A phenylalanine set beside a histidine in a loop of uridine phosphorylase from Bacteroides pyogenes marks the site that this nanobody is modeled against. Around it lie more loop residues, two strand residues, and a helical stretch that mixes acidic, polar and hydrophobic side chains.

Target sequence: MPQNYIAMKKYFPSSELIINEDGSVFHLHLKPEMLADKVILVGDPGRVALVASHFENKECEVESREFKTITGTYKGKRITVVSTGIGCDNIDIVVNELDALANIDFGTREEKENFRQLELVRIGTCGGCNPTLR

Starting nanobody: QVQLQESGGGLVQAGGSLRLSCVASGRSVSTLFMVWFRQAPGKERKFVAAIHRGWTKYAESVKGRFTISRDNAKNTVHLQMNSLKPEDTAVYYCHSFLYYFSPGYWGKGTQVTVSS

Structure prediction before any mutation:
């Protein structure tokens, strides 16, 4: 972490972070308020629906090609389930966009002072891929 | 390092078409965010279109008229511009980055002038 005590927030212009006209991220089509701190990653949209069938309620449901997301409540805990699709490249897309949703203020395009710590649990396999978060 | 070279600009009458190209070197366009921006005189650079792994997005002002596409074999991204309007007059820049939050690379730009 930088040792600089000057309050400098890193700014991410549209050349470094693409935000859709509706305020959502490029691939997942999620907005920051849709994302819970506890996130389950699954392989395909059908498994998203299966996991979400156990939710006590659903706040939102978004589907963009192979990326399906449902946020809801399970046993009193807010959880987001997201499908990654197949392959390392898809997992990288998801992790990068989750990081942006959690740690960038989409109104100002600046890094947040207080980073969210996402808890990611991946169900299934992806040969050789490891998600990376900030 | 990624290097970007734009081409295909020129003078065209309103209603006409142009196809811009951006040739990349140093990295495959198949893994990069490839973005077109444009800058009218005295204005800031504005987003036009982006492609990443087959996903595309367009500024509202160009939807239905412009199409971004990728040719992996030639490591090139194209912007097909149809139904051009004088308001499309600008220098068009190719821009590329690998991940969110990373600085990117810019081409030199190619001038598009649409006459009425």
């Amino acid at each position: 972490m930088p040792q600089n005590y000057i309050a400098m927030k890193k700014y991410f212009p549209s050349s470094e972070l693409i935000i859709n006209e509706d305020g959502s991220v490029f691939h997942l089509h999620l907005k920051p308020e849709m994302l819970a701190d506890k996130v389950i990653l699954v392989g395909d949209p059908g498994r998203v629906a299966l996991v979400a069938s156990h939710f006590e309620n659903k706040e939102c449901e978004v589907e963009s090609r192979e990326f399906k997301t449902i946020t809801g409540t399970y046993k009193g805990k807010r959880i987001t389930v997201v499908s990654t699709g197949i392959g390392c490249d898809n997992i990288d897309i998801v992790v990068n966009e989750l990081d942006a949703l959690a740690n960038i203020d989409f109104g100002t395009r600046e890094e947040k002072e207080n980073f969210r710590q996402l808890e990611l649990v991946r169900i299934g396999t992806c040969g050789g891929c490891n998600p990376t978060l900030r | 390092q990624v290097q970007l070279q734009e081409s295909g600009g020129g003078l065209v009458q309103a209603g006409g078409s142009l196809r811009l190209s951006c040739v990349a070197s140093g990295r495959s366009v198949s893994t990069l965010f490839m973005v077109w921006f444009r800058q009218a005189p005295g204005k800031e650079r504005k987003f036009v279109a982006a492609i990443h792994r087959g996903w595309t997005k367009y500024a509202e002002s160009v939807k239905g008229r412009f199409t971004i596409s990728r040719d992996n074999a030639k490591n090139t991204v194209h912007l097909q511009m149809n139904s051009l309007k004088p308001e499309d007059t600008a220098v068009y820049y190719c821009h590329s980055f690998l991940y969110y939050f990373s600085p990117g690379y810019w081409g030199k730009g190619t001038q598009v002038t649409v006459s009425s």

All structures and binding effects here are computed estimates, and none has been tested by experiment. Residues are numbered sequentially along each chain, without an antibody numbering scheme.

At the start, the binder's F33, A50, H52, W55 and K57 surround that phenylalanine, target F26. The binder's CDR3 meets the target's S15 to I18 loop and the helix carrying E97. Each mutant is compared with the parent, the best design up to that point.

Q: What does Y99F+Y100I do to CDR3?

A: It ranks worse, and the parent stays. Binder Y99 only brushes target N96, but Y100 lies against target L17, E97 and A100 and hydrogen-bonds to E97. The mutant has no reliable pose. Isoleucine cannot make that bond, which may be part of the cost.

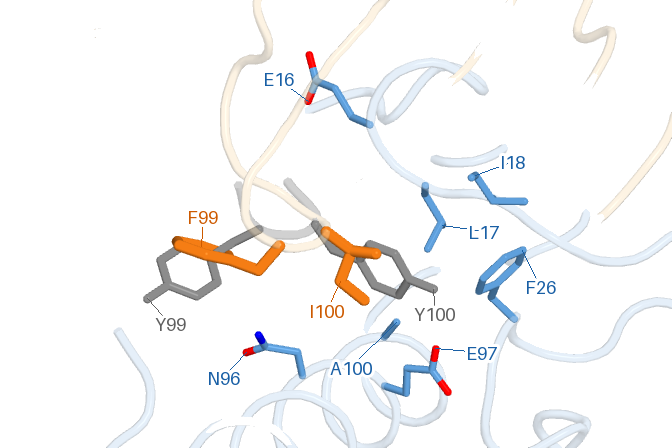
Y99F+Y100I near target L17, N96 and E97, with old side chains gray, new ones orange and target residues blue. In every panel, a dashed line is a polar contact in that particular model; some don't hold up in repeat predictions, and the text doesn't count them.

Q: How does G54F+K57R+F101I fare?

A: It is predicted to bind far worse. In the parent's CDR2, the G54 backbone hydrogen-bonds to target R65, and K57 touches target N20 and F26 and bonds to H29. Binder F101 rests on target F12, A100 and I104. With no trustworthy pose for the mutant, the harm cannot be traced to one change.

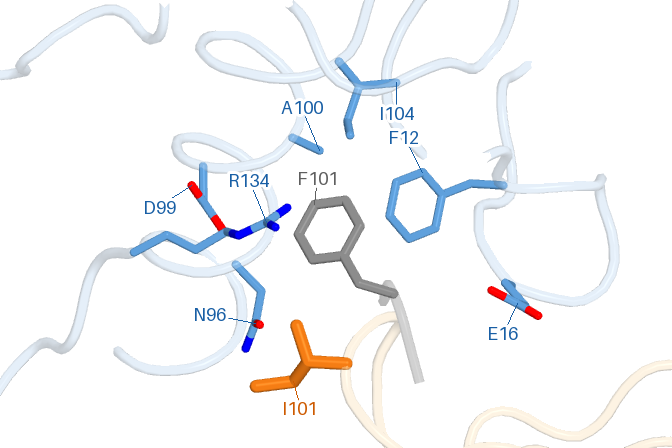
F101I laid onto the parent's pose, near target F12, A100 and I104.

Q: What about G54Q+K57I+F101S, at the same positions?

A: It ranks about the same, and the parent is kept. The nanobody docks differently, with Q54 bonding to target Q117 and I57 touching target V95. Binder S101 keeps the backbone bond to target E16, bonds to the S15 backbone and touches I18. The tie therefore says little about what suits the original pose.

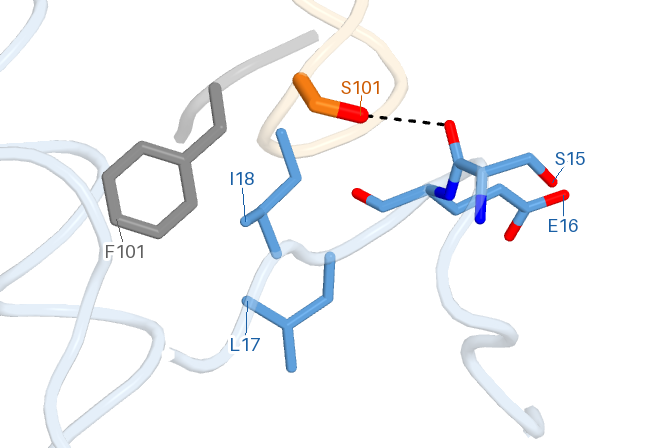
F101S near target S15, E16 and I18, with the parent laid onto the new pose.

Q: What comes of T31R+F101L?

A: This mutant is a better predicted binder and becomes the parent. In CDR1, T31 has no steady contact, whereas the long, positive R31 forms a salt bridge with target D89. Binder L101 keeps the backbone bond to target E16 and the contacts with F12 and I104, trading A100 for L17. Binder Y100 also reaches target F26. Charge pairing and a snug hydrophobic fit could both contribute.

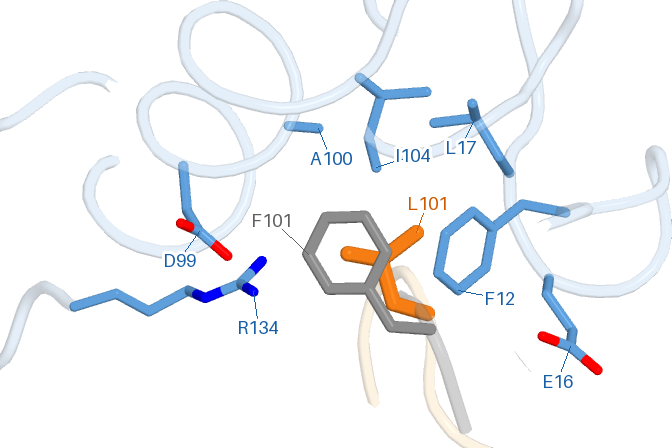
F101L among target F12, E16, L17 and I104.

Q: How does CDR2 take W55G+K57N?

A: A far weaker binder is expected, and no dependable pose emerges. The parent's W55 spreads across target F26, H27, R65 and F67 and hydrogen-bonds to S64, while K57 lies along target I18, N20 and F26. Glycine removes the whole indole and asparagine shortens the reach, probably uncovering much of this patch.

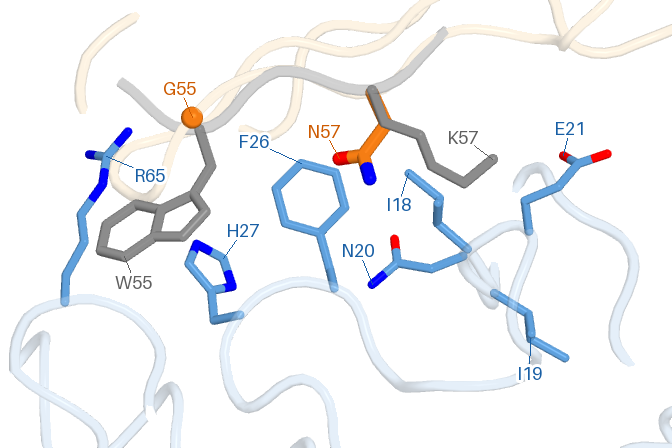
W55G+K57N laid onto the parent's pose, near target N20, F26, H27 and R65.

Q: Where does R53K+F97S+Y100R rank?

A: It ranks worse. Binder K53 keeps the bond to target N90 but not the contact with I93, and S97 gives up target S15 and I18. Binder R100 touches only target N96, where the tyrosine reached L17, I18, V25, F26, E97 and A100. The pose shifts, pulling binder H52 off target F26, H27 and I93. New contacts from binder R45, F47 and K57 apparently do not compensate.

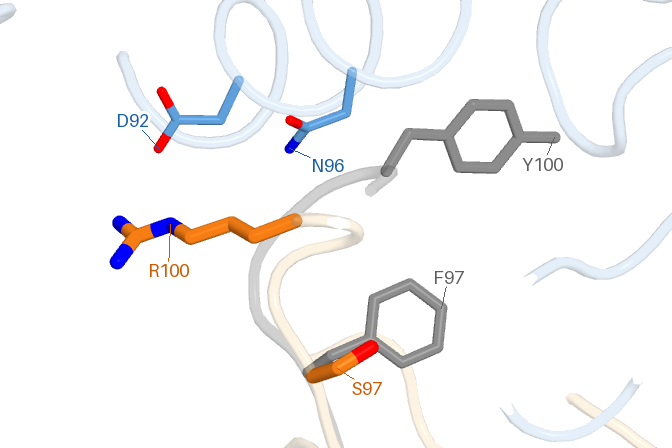
F97S+Y100R near target D92 and N96, with the parent laid onto the new pose.

Q: What happens with Y100I+L101F?

A: The pair is predicted to be very harmful and yields no credible pose. In the parent, Y100 hydrogen-bonds to the backbone of target I18 and F26, which an isoleucine side chain cannot do. Phenylalanine at binder 101 works in the starting design, so the isoleucine is the likelier cause, though it is not tested alone.

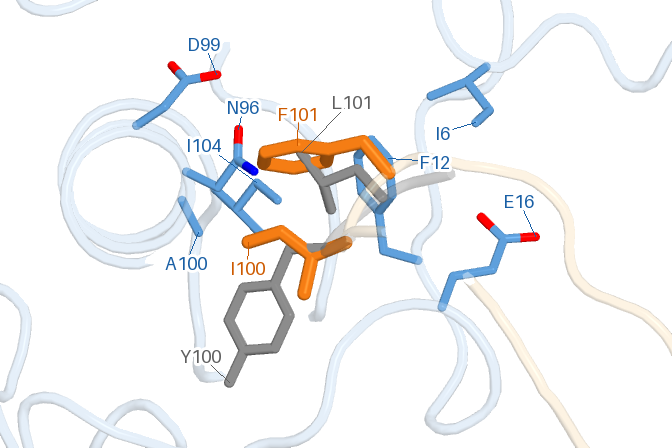
Y100I+L101F near target F12, E16, A100 and I104.

Q: How does R31W+Y99D+L101I compare?

A: It is a poorer predicted binder. Binder W31 loses the salt bridge to target D89, and the new aspartate at 99 only grazes target E16 and N96. Binder I101 leaves target F12, L17 and I104 and loses the E16 backbone bond. An added acid probably suits this acidic surface poorly, and isoleucine's early branch may fit less well than leucine.

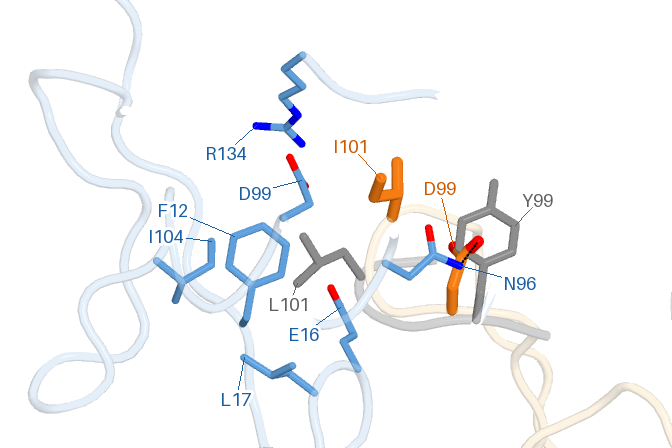
Y99D+L101I near target F12, E16, N96 and I104.

Q: And R31H+A50M+Y100N?

A: Binding is predicted to be worse. Binder H31 makes no steady contact, so the bridge to target D89 is gone. M50 still touches target F26, but binder H52 loses F26 and I93. Binder N100 covers less surface than tyrosine, yet touches target L17 and hydrogen-bonds to E97 and the I18 backbone. The cost may thus lie with the other changes.

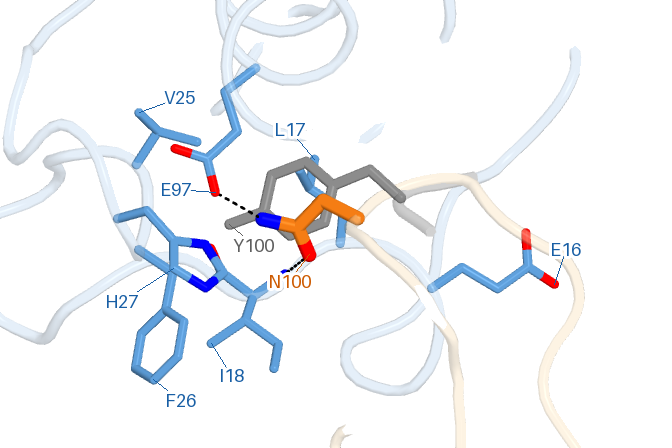
Y100N near target L17, I18 and E97.

Q: What is the effect of F33W+H52V+K57M?

A: It ranks far worse, with no settled pose. All three original side chains touch target F26, and binder H52 also hydrogen-bonds to target H27. Valine cannot keep that bond, and tryptophan at 33 may crowd the loop, but the changes cannot be separated.

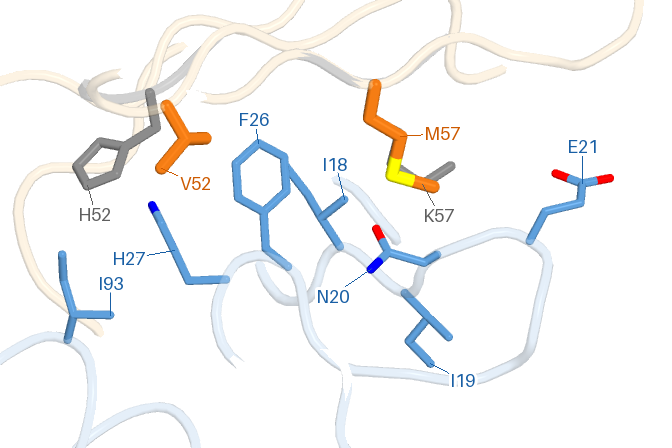
H52V+K57M laid onto the parent's pose, near target N20, F26 and H27.

Q: What follows from R53D+F97L?

A: The mutant is expected to be a much weaker binder, and its placement is uncertain. The parent's R53 bonds to target N90 and touches I93, while F97 covers target S15 and I18. Aspartate at 53 would put a negative charge near target D89, so repulsion is a plausible cause.

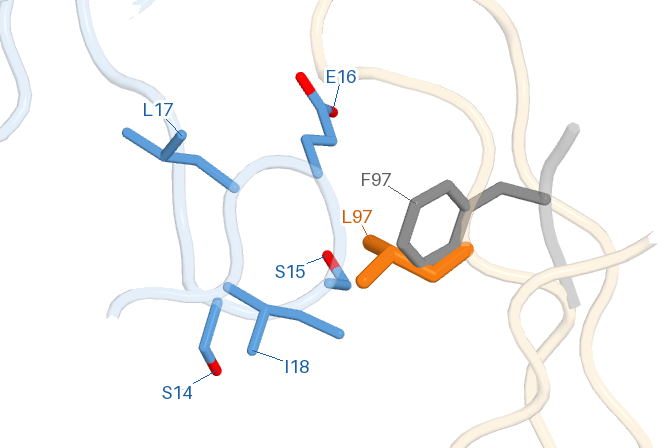
F97L laid onto the parent's pose, near target S15 and I18.

Q: How does A50K+L101F turn out?

A: It is predicted to bind far worse and finds no convincing pose. Binder A50 sits directly against target F26, where a long, charged lysine probably has neither room nor a partner. The pair also undoes the leucine at 101, which may add to the loss.

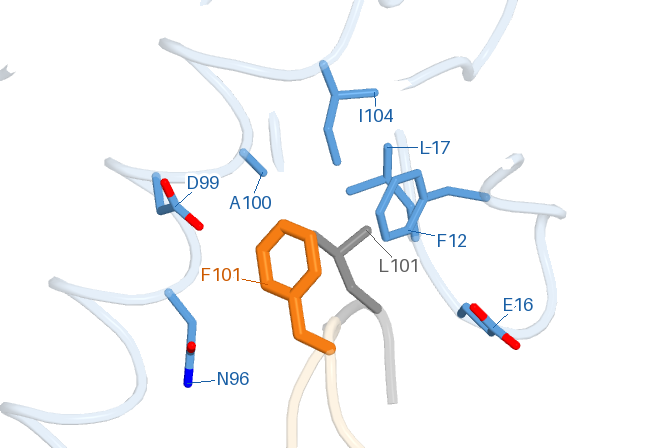
L101F near target F12, L17 and I104.

Q: What does V35N+G54L bring?

A: A much poorer predicted binder results, again without a reliable pose. Binder V35 lightly touches target I18, and G54 bonds through its backbone to target R65. Asparagine puts a polar group in a hydrophobic spot, and leucine may strain a turn suited to glycine.

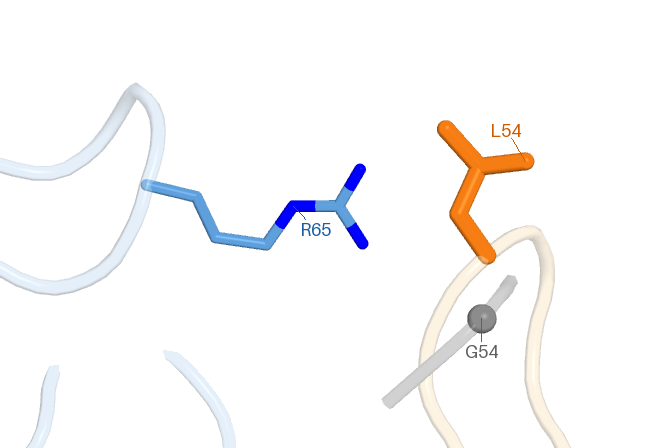
G54L beside target R65.

Q: What about G54Q+H95N?

A: This pair ranks far worse, and the model cannot place it with confidence. Binder H95 lies against target S15 and hydrogen-bonds to its backbone, which the shorter asparagine may not reach. Glutamine at 54 appears earlier in a tied mutant, but that one docks differently.

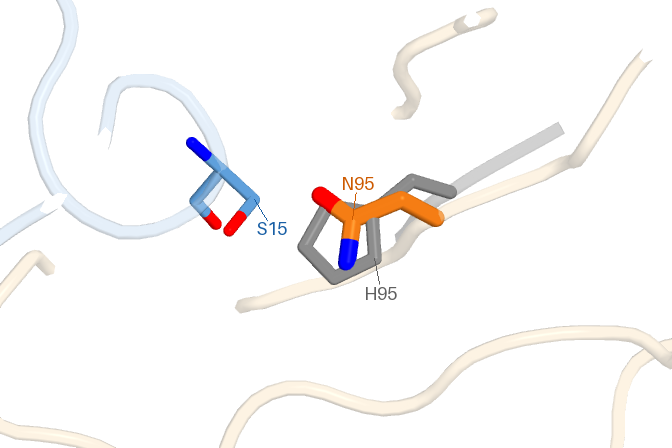
H95N beside target S15.

Q: How does A50D+W55T do?

A: It is predicted to be very harmful, leaving no dependable pose. Aspartate at binder 50 would press a charge against the ring of target F26. Threonine at 55 is likely too small to span F26, H27, R65 and F67 as tryptophan does.

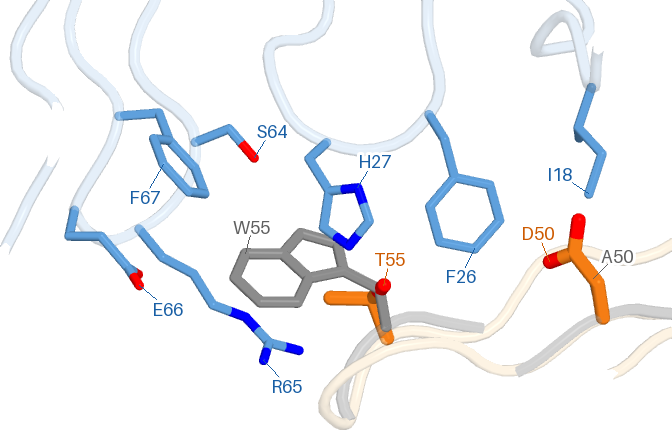
A50D+W55T laid onto the parent's pose, near target F26, H27, R65 and F67.

Q: What is the outcome of A50V+S102Y?

A: It ranks worse, and its pose is unclear. Both changes add bulk, one against target F26 and the other where binder S102 just brushes target E16. Crowding is possible, but the contacts do not settle the cause.

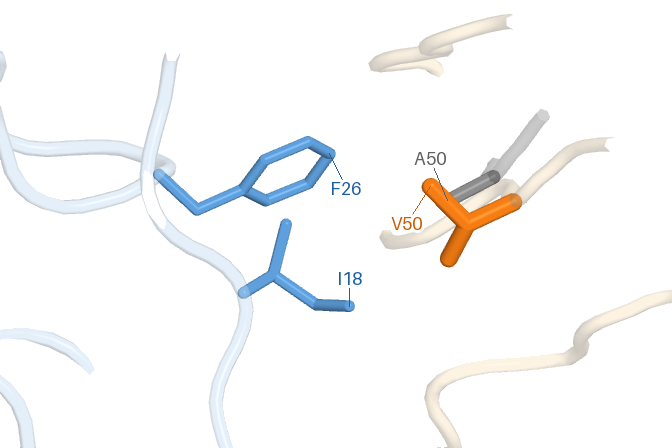
A50V near target I18 and F26.

Q: What does F33V+V35I+Y99H do?

A: It is predicted to bind far better and becomes the parent. Binder V33 only skims target I18 and F26, where phenylalanine lay against both and H27, while the larger I35 now packs against I18. H99 keeps the contact with target N96. Binder F47 reaches target S14, K57 reaches I19, and W55 bonds to the H27 backbone, though binder H52 loses F26 and R53 loses I93. Less bulk at 33 may let the loop settle differently, but the contacts do not fully explain so large a gain.

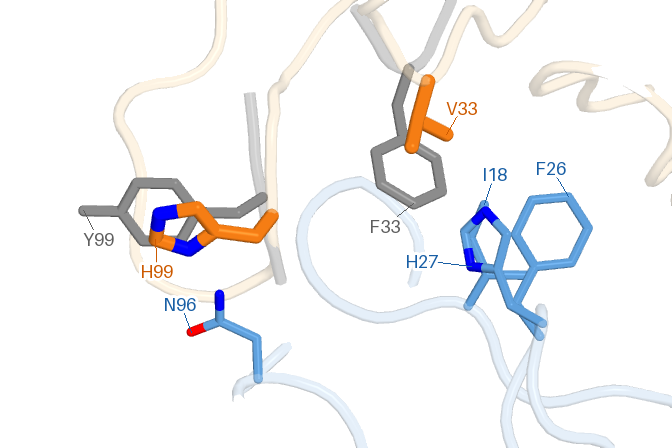
F33V+Y99H near target I18, F26, H27 and N96.

Q: How does F97I+Y100N fare?

A: It ranks better and is carried forward. Binder I97 only grazes target S15 and E16. N100 gives up the tyrosine's contacts with target F12, N96, D99, A100 and I104, but keeps L17 and hydrogen-bonds to E97 and the I18 backbone. Binder H99 gains target D92 and I93, and K57 regains F26. Y100N also appears in an earlier losing mutant, so its value seems to depend on the accompanying changes.

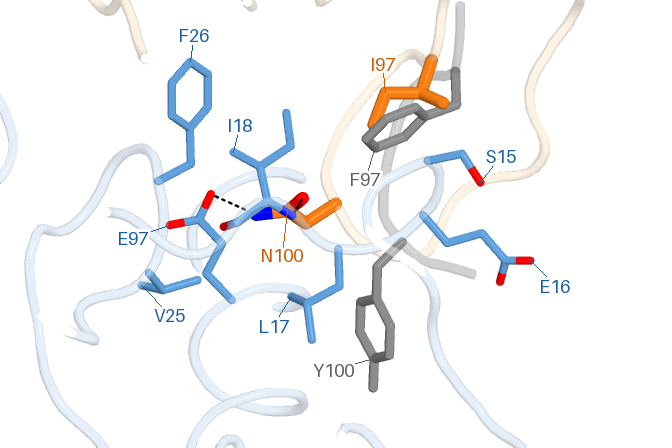
F97I+Y100N near target S15, L17, I18 and E97.

That mutant is the best overall. It carries T31R+F33V+V35I+F97I+Y99H+Y100N+F101L and ranks far better than the start, with a confidently modeled interface.

Final nanobody: QVQLQESGGGLVQAGGSLRLSCVASGRSVSRLVMIWFRQAPGKERKFVAAIHRGWTKYAESVKGRFTISRDNAKNTVHLQMNSLKPEDTAVYYCHSILHNLSPGYWGKGTQVTVSS

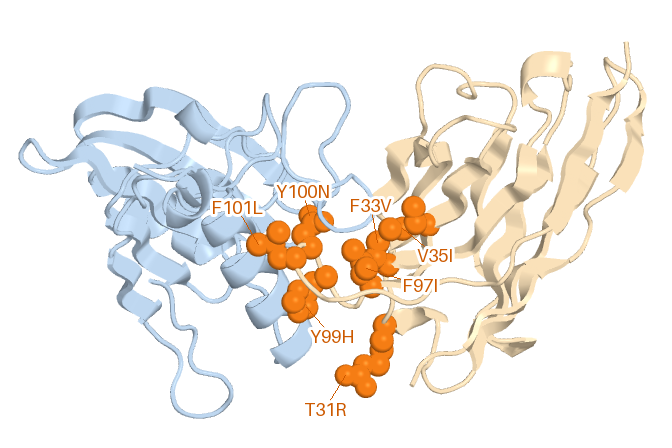
The final complex, with the target pale blue, the binder pale orange and side chains that differ from the start as orange spheres.

Q: What does this target want from a binder?

A: Since every mutant combines changes, the preferences are inferences. Around target F26 and H27, the predictions favor a broad aromatic at binder 55, a hydrogen-bonding histidine at 52, a long lysine at 57, and small residues at 50 and 54. Near target I18, they favor moderate aliphatic side chains at 33 and 35. Arginines at binder 31 and 53 suit the acids of the site, pairing with target D89 and E66 in the final model.

In CDR3, the predictions favor histidine at 95 for target S15 and at 99 for N96. Position 100 suits a neutral hydrogen-bonding side chain between target I18 and E97, and 101 suits leucine against F12, L17 and I104. Binder F37, F47 and W106 cover target S14 and S15.

The predictions argue against shrinking binder W55, adding bulk or charge at 50, placing isoleucine at 100 or 101, and bringing acidic side chains toward the target's acidic helix.